The target was a helix-turn-helix transcriptional regulator from Pseudomonas, or possibly one domain of it, and the binder was an antibody Fv.

Target sequence: MLGLQQQTRADKMNQNLLKFETVAAKVQLSRKSIYDKIRNNQFPKPRKLGRASRWIESEINDWIQLLPTSASV

Starting binder: VH: EVKLEESGGGLVQPGGSMKLSCATSGFTVDKRWMDWVRQSPEKGLEWVAEILKKNKKYATYYAESVKGRFTISRDDSKRRVYLQMNTLRAEDTGIYYCTGNGKNMNFILYWGQGTLVTVSA VL: DVVMTQTPLSLPVSLGNQASISCRSSQSLLDFLYNNNLHWYLQKPGQSPKLLIYKAYLRLSGVPDRFSGSGSGTDFTLKISRVEAEDLGVYFCSQGYNWPITFGSGTKLEIK

Modelled complex:
């Protein structure tokens, strides 16, 4: 089988690690809001690269794509 | 709003044929892999077939239980996905869902309402 | 194929109580980026499945915070604190990390 099920999309897209500033710009949220969501399992957790926190770009893109539409009201 | 709407299900005798259709809207279907998943009381949710997008030459994949009998296809200009089912068996009975992933995701995000296929003498 | 084993198959619960559902996979779902590729769906009566939690712990927007997912590798748990009537239905775990996509047998959550 050659579909995505053998590999995650992160494996194929691979390698962009994002600093907090880039993440905040992509999602347009404050540091407090992002970390509140992380605590509540509503935003991807960062990875540690040494002492630095880095986010995987594909996880951020997935999260953005999964935001609700305004039709729920 | 993403919508997937299946049609074409119904009652068919063993050995018969049936073609399911899935109308898609609200997303760029031509840039997505699309799958059929079926549900029966006996086997639960069971993946059936997958068709990749154009830049993967619309490659197709099938569950072993349906290989040689089922053909998945798509028409991106009409925003439709199809499942041609031949040589139907009683064990093919179930609700058939058209499904789609999100862009660059490896898990199902969107499910249609399902269409019932009953294979019975 | 990756076998997904859910327990229990039926889970009667009183409203307001906690429910806990287990899912075990026959192969690790942990990828090289340390994501656990295990997803939870709810199928309410008469409806198609809907995504609740992706990558083991990430709650989809609009899903109440009483739903939480945890686990790693081969062992995963979905917990519902204070079950409500709208939570009733069949819960499925699923993986798409290893071809083909496979699903657990489902856990029917119902009122005692």
């Amino acid at each position: 089988m050659l579909g995505l099920q053998q590999q995650t999309r992160a494996d194929k897209m691979n390698q962009n690690l994002l600093k907090f500033e880039t993440v905040a710009a992509k999602v347009q949220l404050s540091r407090k809001s992002i970390y509140d969501k992380i605590r509540n399992n509503q935003f991807p957790k960062p990875r540690k690269l040494g002492r630095a926190s880095r986010w995987i770009e594909s996880e951020i893109n997935d999260w953005i794509q999964l935001l609700p539409t305004s039709a729920s009201v | 709003e993403v919508k997937l709407e299946e049609s074409g299900g119904g009652l068919v005798q063993p050995g018969g044929s049936m073609k399911l259709s899935c109308a898609t809207s609200g997303f760029t279907v031509d840039k997505r892999w699309m799958d059929w998943v079926r549900q029966s009381p006996e086997k639960g949710l069971e993946w059936v077939a997958e068709i990749l997008k154009k830049n993967k030459k619309y490659a197709t994949y099938y569950a072993e239980s349906v290989k040689g009998r089922f053909t998945i296809s798509r028409d991106d200009s009409k925003r439709r996905v199809y499942l041609q089912m031949n040589t139907l068996r009683a064990e093919d009975t179930g609700i058939y869902y058209c499904t789609g992933n999100g862009k660059n995701m490896n898990f199902i995000l969107y499910w249609g309402q399902g269409t019932l296929v009953t294979v019975s003498a | 194929d990756v076998v997904m084993t859910q327990t229990p198959l039926s889970l009667p619960v009183s409203l307001g109580n906690q429910a806990s559902i287990s899912c075990r996979s026959s192969q690790s779902l942990l990828d090289f980026l340390y994501n656990n590729n295990l997803h939870w769906y709810l199928q309410k009566p008469g409806q198609s499945p809907k995504l609740l939690i992706y990558k083991a712990y990430l709650r989809l927007s609009g899903v109440p915070d009483r739903f939480s997912g945890s686990g790693s590798g081969t062992d995963f748990t979905l917990k519902i604190s204070r079950v409500e009537a709208e939570d009733l239905g069949v819960y499925f775990c699923s993986q798409g990390y290893n071809w083909p996509i496979t699903f657990g047998s489902g856990t029917k959550l119902e009122i005692k």

The site comprised the target's N-terminus, the stretch from Asn40 to Arg47, and a helix bearing Glu59, Asp62, Gln65 and Leu66. Numbering is sequential along each chain. Binder residues are marked VH or VL, and unmarked residues are the target's. All structures and binding effects were computed and would need experimental confirmation. Each trial was compared with the parent, the best design up to that point.

## Trial 1

In VL, this trial changed aspartate 31 to tyrosine, tyrosine 54 to aspartate and lysine 55 to arginine. The original residues respectively grazed Thr8, packed against Leu66 and formed a salt bridge with Asp62. Modeling suggested that the binder lost much of its affinity. No reliable pose emerged. A carboxylate probably suited the nonpolar Leu66 poorly.

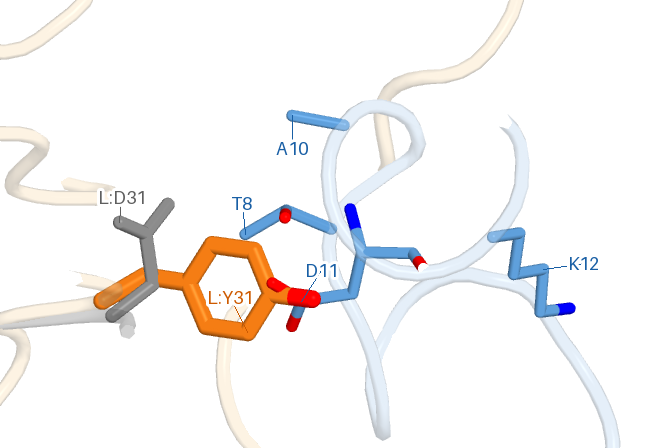
VL aspartate 31 to tyrosine, overlaid on the parent's pose near Thr8 and Asp11, with the old side chain gray, the new orange and target residues blue. Here and below, any dashes link polar atoms that lie close in one sampled model; the description keeps to bonds found in a majority of the models.

## Trial 2

The substitutions were VL tyrosine 57 to lysine and VL glycine 96 to serine. The tyrosine packed against Asn41 and Lys45 and hydrogen-bonded to the Lys45 backbone, while the glycine brushed Leu4 and Gln5. Binding was predicted to weaken sharply, and the pose became uncertain. Replacing the ring with a positive charge beside Lys45 was a plausible cause.

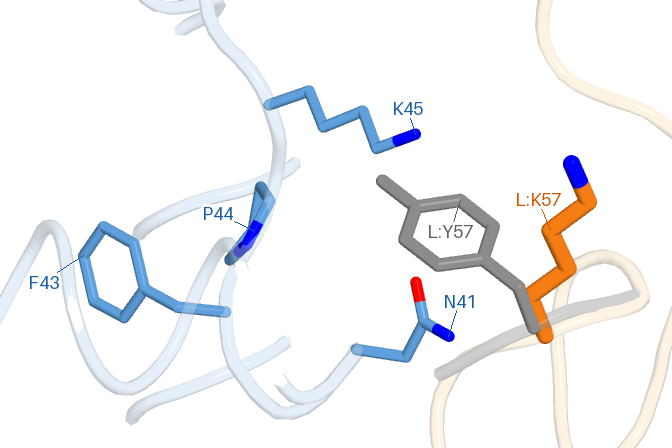
VL tyrosine 57 to lysine, near Asn41 and Lys45.

## Trial 3

VH tryptophan 33 to valine accompanied VL tryptophan 99 to tyrosine. The two rings had rested on Leu4 and Gln5, respectively. Predicted binding stayed about where it was, and the parent was kept. In a shifted pose, the tyrosine lay along Gln7 to Arg9 and VH Glu50 formed a salt bridge with Arg9, perhaps offsetting lost packing on Leu2 and Leu4.

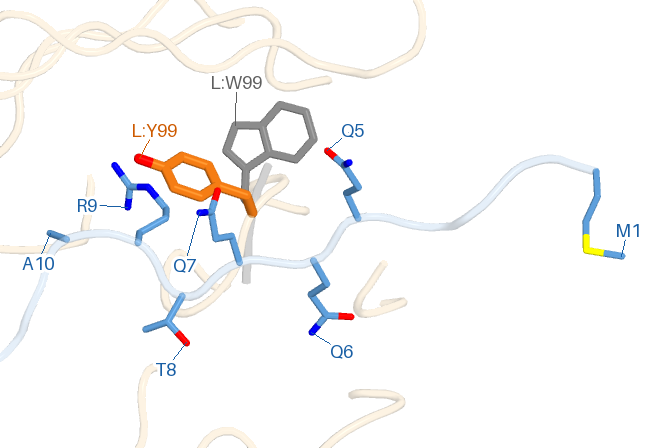
VL tryptophan 99 to tyrosine, near Gln5, Gln7, Thr8 and Arg9.

## Trial 4

In VH, asparagine 104 to glutamate was paired with phenylalanine 107 to leucine. The asparagine grazed Asp62, and the phenylalanine had no stable contact. The computed consequence was greatly weakened binding. No dependable pose was found, but Asp62 may have repelled the added negative charge.

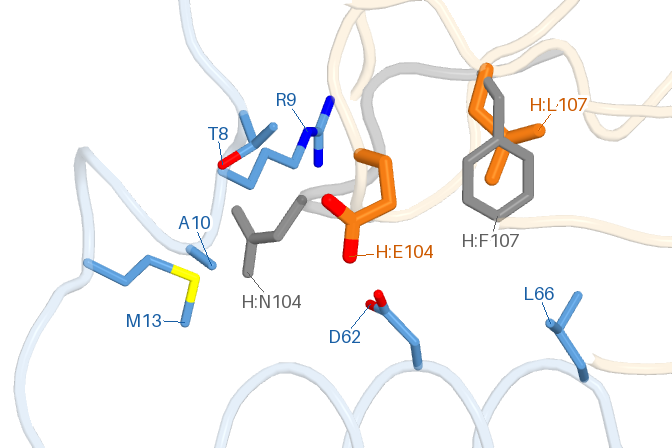
VH asparagine 104 to glutamate and phenylalanine 107 to leucine, overlaid on the parent's pose near Asp62 and Leu66.

## Trial 5

Next came VH glycine 102 to aspartate and VH leucine 109 to asparagine. The glycine lightly touched Gln65, and the leucine packed against Leu66. Engagement with the target was predicted to be impaired, with no clear pose. Asparagine probably covered Leu66 poorly, and losing glycine may have strained CDR-H3.

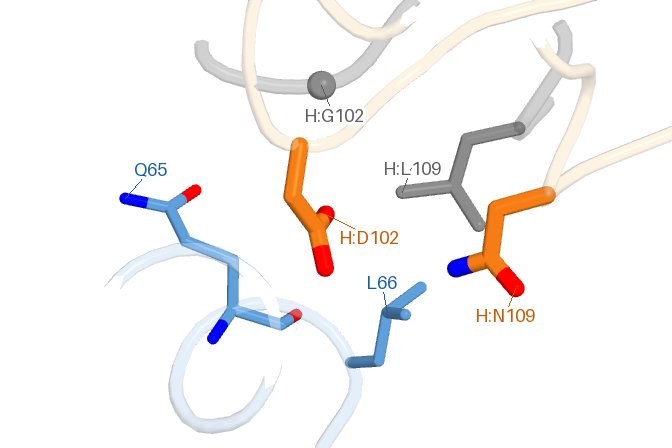
VH glycine 102 to aspartate and leucine 109 to asparagine, near Gln65 and Leu66.

## Trial 6

This trial combined VL aspartate 31 to arginine, beside Thr8, with VL leucine 60 to histidine, at another contact with Leu66. Modeling suggested a loss of affinity and left the pose unresolved. Either the charge reversal or a more polar neighbor for Leu66 could have been responsible.

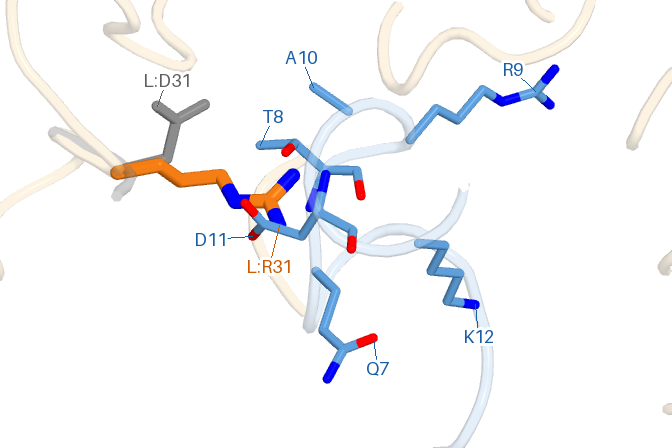
VL aspartate 31 to arginine, overlaid on the parent's pose near Thr8, Arg9 and Lys12.

## Trial 7

VL received phenylalanine 32 to serine, leucine 33 to glutamate and tyrosine 54 to phenylalanine. The originals respectively brushed Asp11, bonded through the backbone to Arg47 and packed against Leu66. Binding was expected to weaken, and no reliable pose remained. The contacts offered little explanation, since glutamate could still supply the backbone bond and phenylalanine retained a ring.

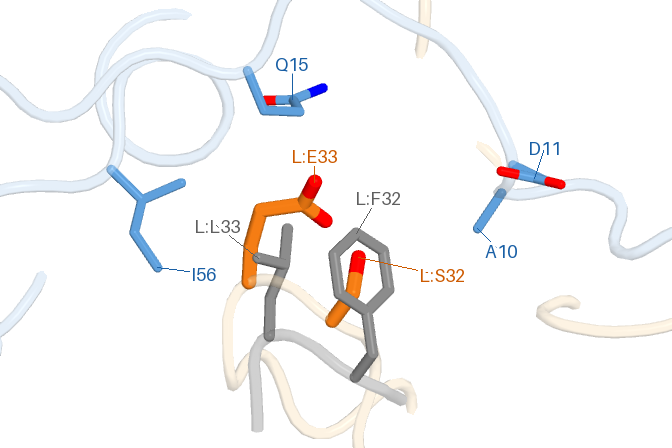
VL leucine 33 to glutamate and phenylalanine 32 to serine, near Asp11, Gln15 and Ile56.

## Trial 8

VH tryptophan 33 to isoleucine was joined by VL tyrosine 97 to leucine. The tryptophan packed against Leu4, and the tyrosine grazed Gln5. Predicted binding got better, and this variant became the parent. Neither new residue made a stable contact, and VH Asn106 also left Leu4, so the contacts did not explain the gain.

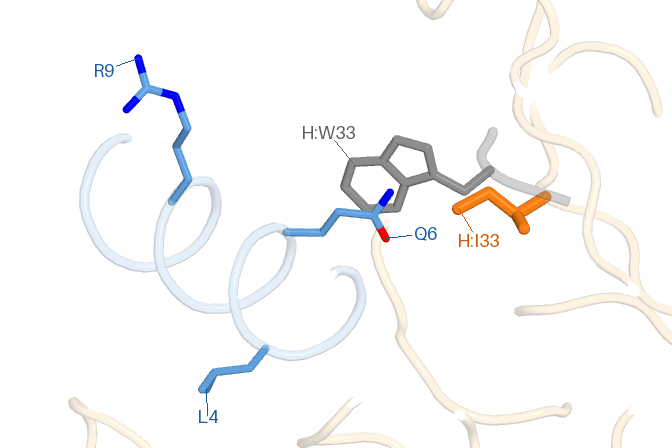
VH tryptophan 33 to isoleucine, near Leu4, Gln6 and Arg9.

## Trial 9

The substitutions were VL asparagine 35 to alanine and VL leucine 60 to glutamate. The asparagine hydrogen-bonded to Arg47 and Glu59, and the leucine lay against Leu66. The modeled consequence was much weaker binding, without a settled pose. Alanine's side chain cannot hydrogen-bond, and glutamate probably placed a charge against a nonpolar surface.

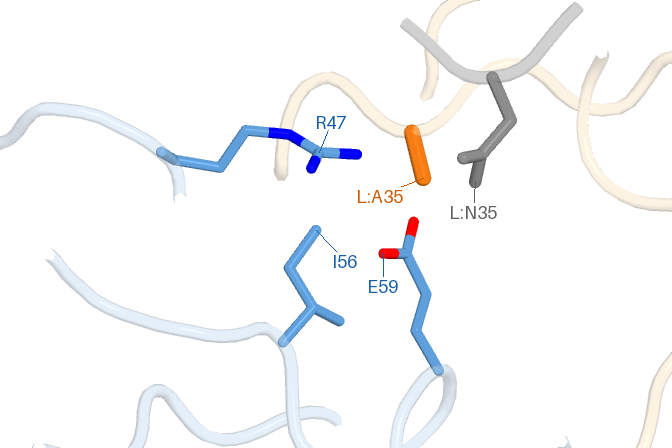
VL asparagine 35 to alanine, near Arg47 and Glu59.

## Trial 10

VL arginine 59 to tyrosine came with VL leucine 97 to lysine. The arginine hydrogen-bonded to the backbones of Asn40 and Asn41, while the leucine made no lasting contact. The model indicated impaired engagement. The tyrosine kept the Asn41 bond but not the one to Asn40, and the lysine found no partner. As the pose shifted, VL Tyr57 lost its Lys45 bond and VL Leu58 left Pro44, suggesting a looser hold on this loop.

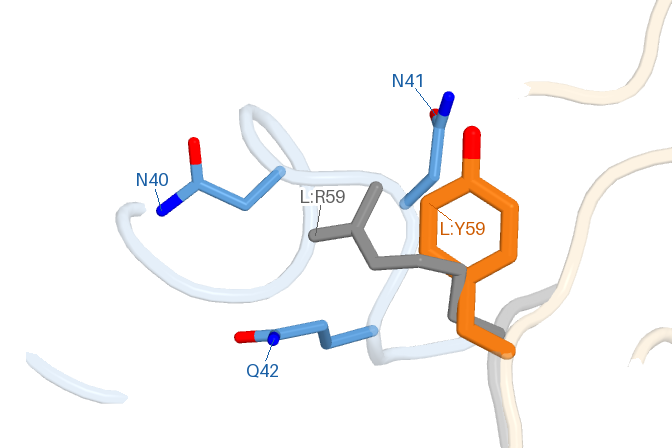
VL arginine 59 to tyrosine, near Asn40, Asn41 and Gln42.

## Trial 11

In CDR-L1, VL phenylalanine 32 to arginine was paired with VL tyrosine 34 to threonine. The phenylalanine now lacked a stable contact, and the tyrosine only skimmed Arg47. Modeling suggested that the binder gained affinity, and both substitutions were carried forward. The arginine found no regular partner, but the threonine hydrogen-bonded to Arg47. Its shorter side chain may have allowed a closer approach, although neither change was tested alone.

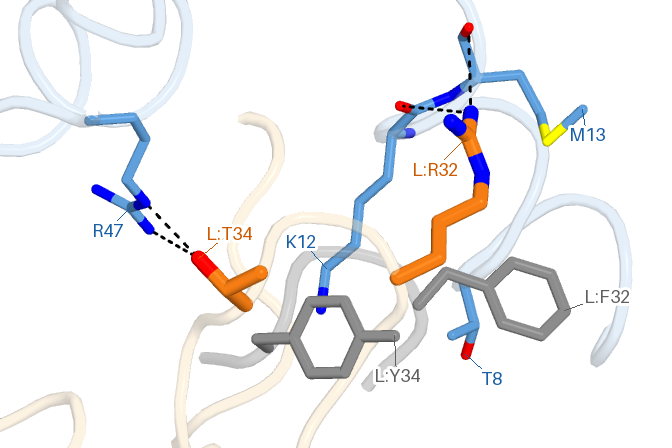
VL phenylalanine 32 to arginine and tyrosine 34 to threonine, near Lys12, Met13 and Arg47.

## Trial 12

This trial introduced VH phenylalanine 107 to glutamine, VL leucine 33 to lysine and VL asparagine 37 to valine. Only the leucine had stable contacts, packing against Gln15 and Ile56 and bonding through its backbone to Arg47. Binding was predicted to weaken greatly, and the pose was undefined. As with glutamate in trial 7, a charge may have fitted poorly beside Ile56.

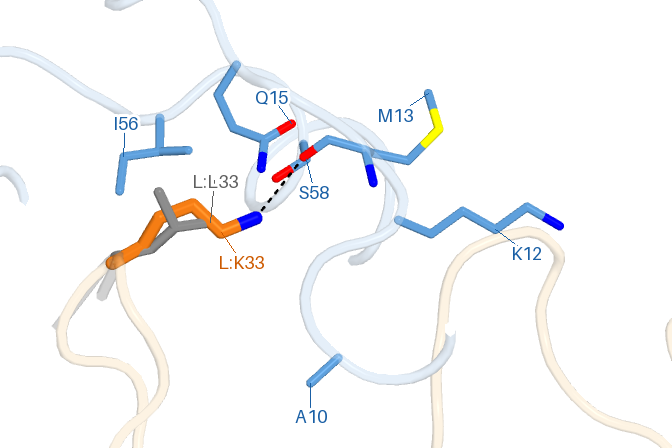
VL leucine 33 to lysine, near Gln15 and Ile56.

## Trial 13

VL asparagine 37 to histidine accompanied VL leucine 58 to asparagine. The original asparagine had no stable contact, whereas the leucine packed against Phe43 and Pro44. Computed binding got far worse, with no trustworthy pose. A polar amide was probably a poor partner for those two nonpolar rings.

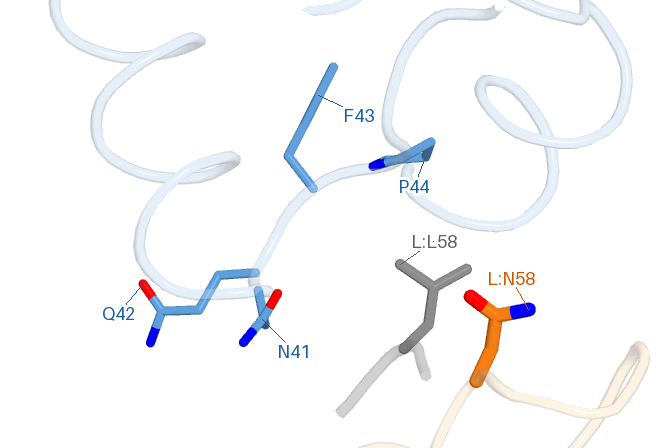
VL leucine 58 to asparagine, near Phe43 and Pro44.

## Trial 14

The substitutions were VH methionine 105 to serine, VH asparagine 106 to glycine and VL asparagine 35 to serine. The methionine packed against Asp62, Gln65 and Leu66, the VH asparagine had no stable contact, and the VL asparagine bonded to Arg47 and Glu59. The predicted consequence was strengthened binding, making this the parent.

The pose shifted. VH Ser105 only grazed the helix, but VH Phe107 now packed against Asp62 and Leu66, and VL Ser35 kept a hydrogen bond to Glu59. A smaller, more flexible CDR-H3 may have let the ring settle, outweighing lost bonds to Asn40, Arg47 and Gln65.

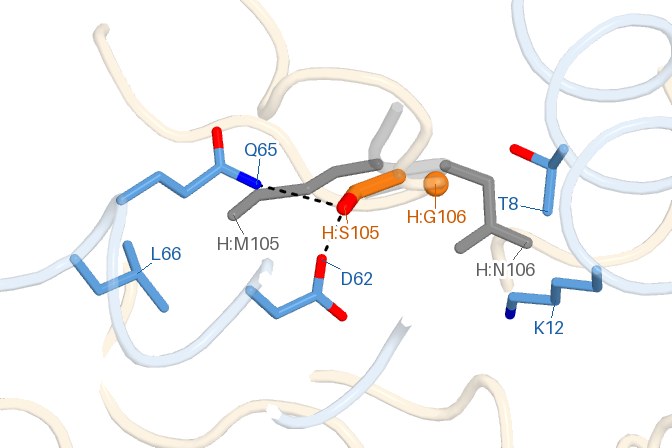
VH methionine 105 to serine and asparagine 106 to glycine, near Asp62, Gln65 and Leu66.

## Trial 15

VH isoleucine 33 to glutamine was combined with VL tryptophan 99 to methionine. The isoleucine had no stable contact, and the tryptophan now rested on Leu2. Engagement was predicted to be roughly preserved, and the parent was retained. The glutamine found no partner, the methionine packed against Gln5, and VL Arg59 regained a bond to Asn40. As in trial 3, the N-terminus seemed to accept alternative contacts.

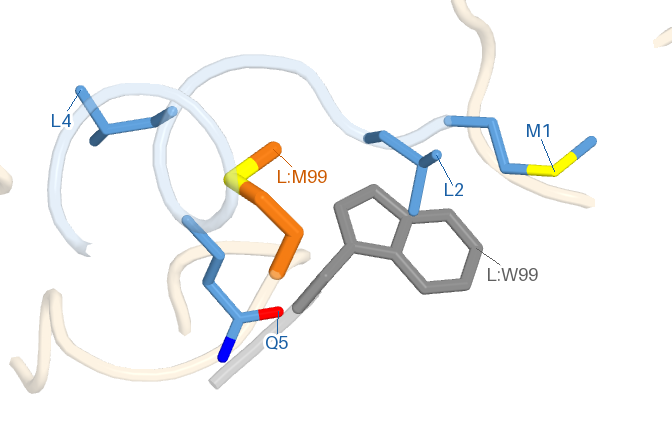
VL tryptophan 99 to methionine, near Leu2 and Gln5.

## Trial 16

In VL, tyrosine 54 to threonine came with leucine 58 to serine. The tyrosine packed against Asp62 and Leu66, and the leucine against Phe43 and Pro44. Modeling suggested a large loss of affinity and gave no reliable pose. The small polar replacements probably left both patches poorly covered.

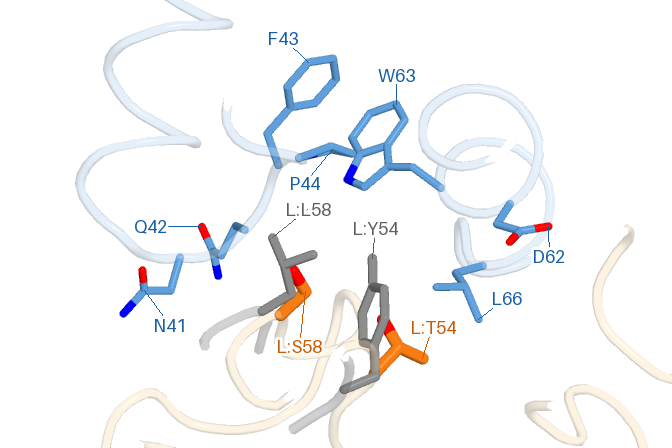
VL leucine 58 to serine and tyrosine 54 to threonine, near Phe43, Pro44, Asp62 and Leu66.

## The final design

The best design came from trial 14 and also carried the substitutions of trials 8 and 11. It was predicted to bind far better than the starting Fv, with a confidently modeled interface.

Final binder: VH: EVKLEESGGGLVQPGGSMKLSCATSGFTVDKRIMDWVRQSPEKGLEWVAEILKKNKKYATYYAESVKGRFTISRDDSKRRVYLQMNTLRAEDTGIYYCTGNGKNSGFILYWGQGTLVTVSA VL: DVVMTQTPLSLPVSLGNQASISCRSSQSLLDRLTSNNLHWYLQKPGQSPKLLIYKAYLRLSGVPDRFSGSGSGTDFTLKISRVEAEDLGVYFCSQGLNWPITFGSGTKLEIK

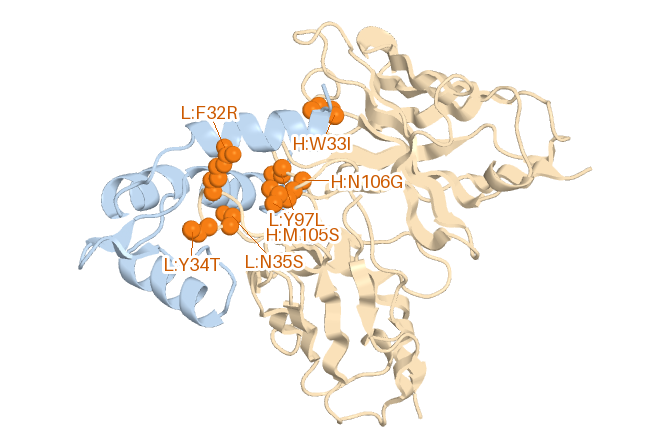
The final complex, with the target pale blue, the binder pale orange and side chains that differ from the start as orange spheres.

Because substitutions were always made in groups, preferences at single positions remained inferences. The predictions favored aromatic or aliphatic cover for Leu66 from VH Phe107, VH Leu109 and VL Tyr54, with a positive VL Lys55 opposite Asp62. On the loop from Asn40 to Lys45, they favored aromatic VL Tyr57, nonpolar VL Leu58 and hydrogen-bonding VL Arg59. In CDR-L1, they favored nonpolar VL Leu33 against Ile56, and small hydroxyl side chains, VL Thr34 and VL Ser35, facing Arg47 and Glu59. Small residues at VH 105 and 106 were compatible with better predicted binding, while VH 33 and VL 99 tolerated variety.

The predictions argued against polar or charged replacements at VL 33, 54, 58 and 60 or VH 109, and against adding positive charge beside Lys45 or negative charge beside Asp62.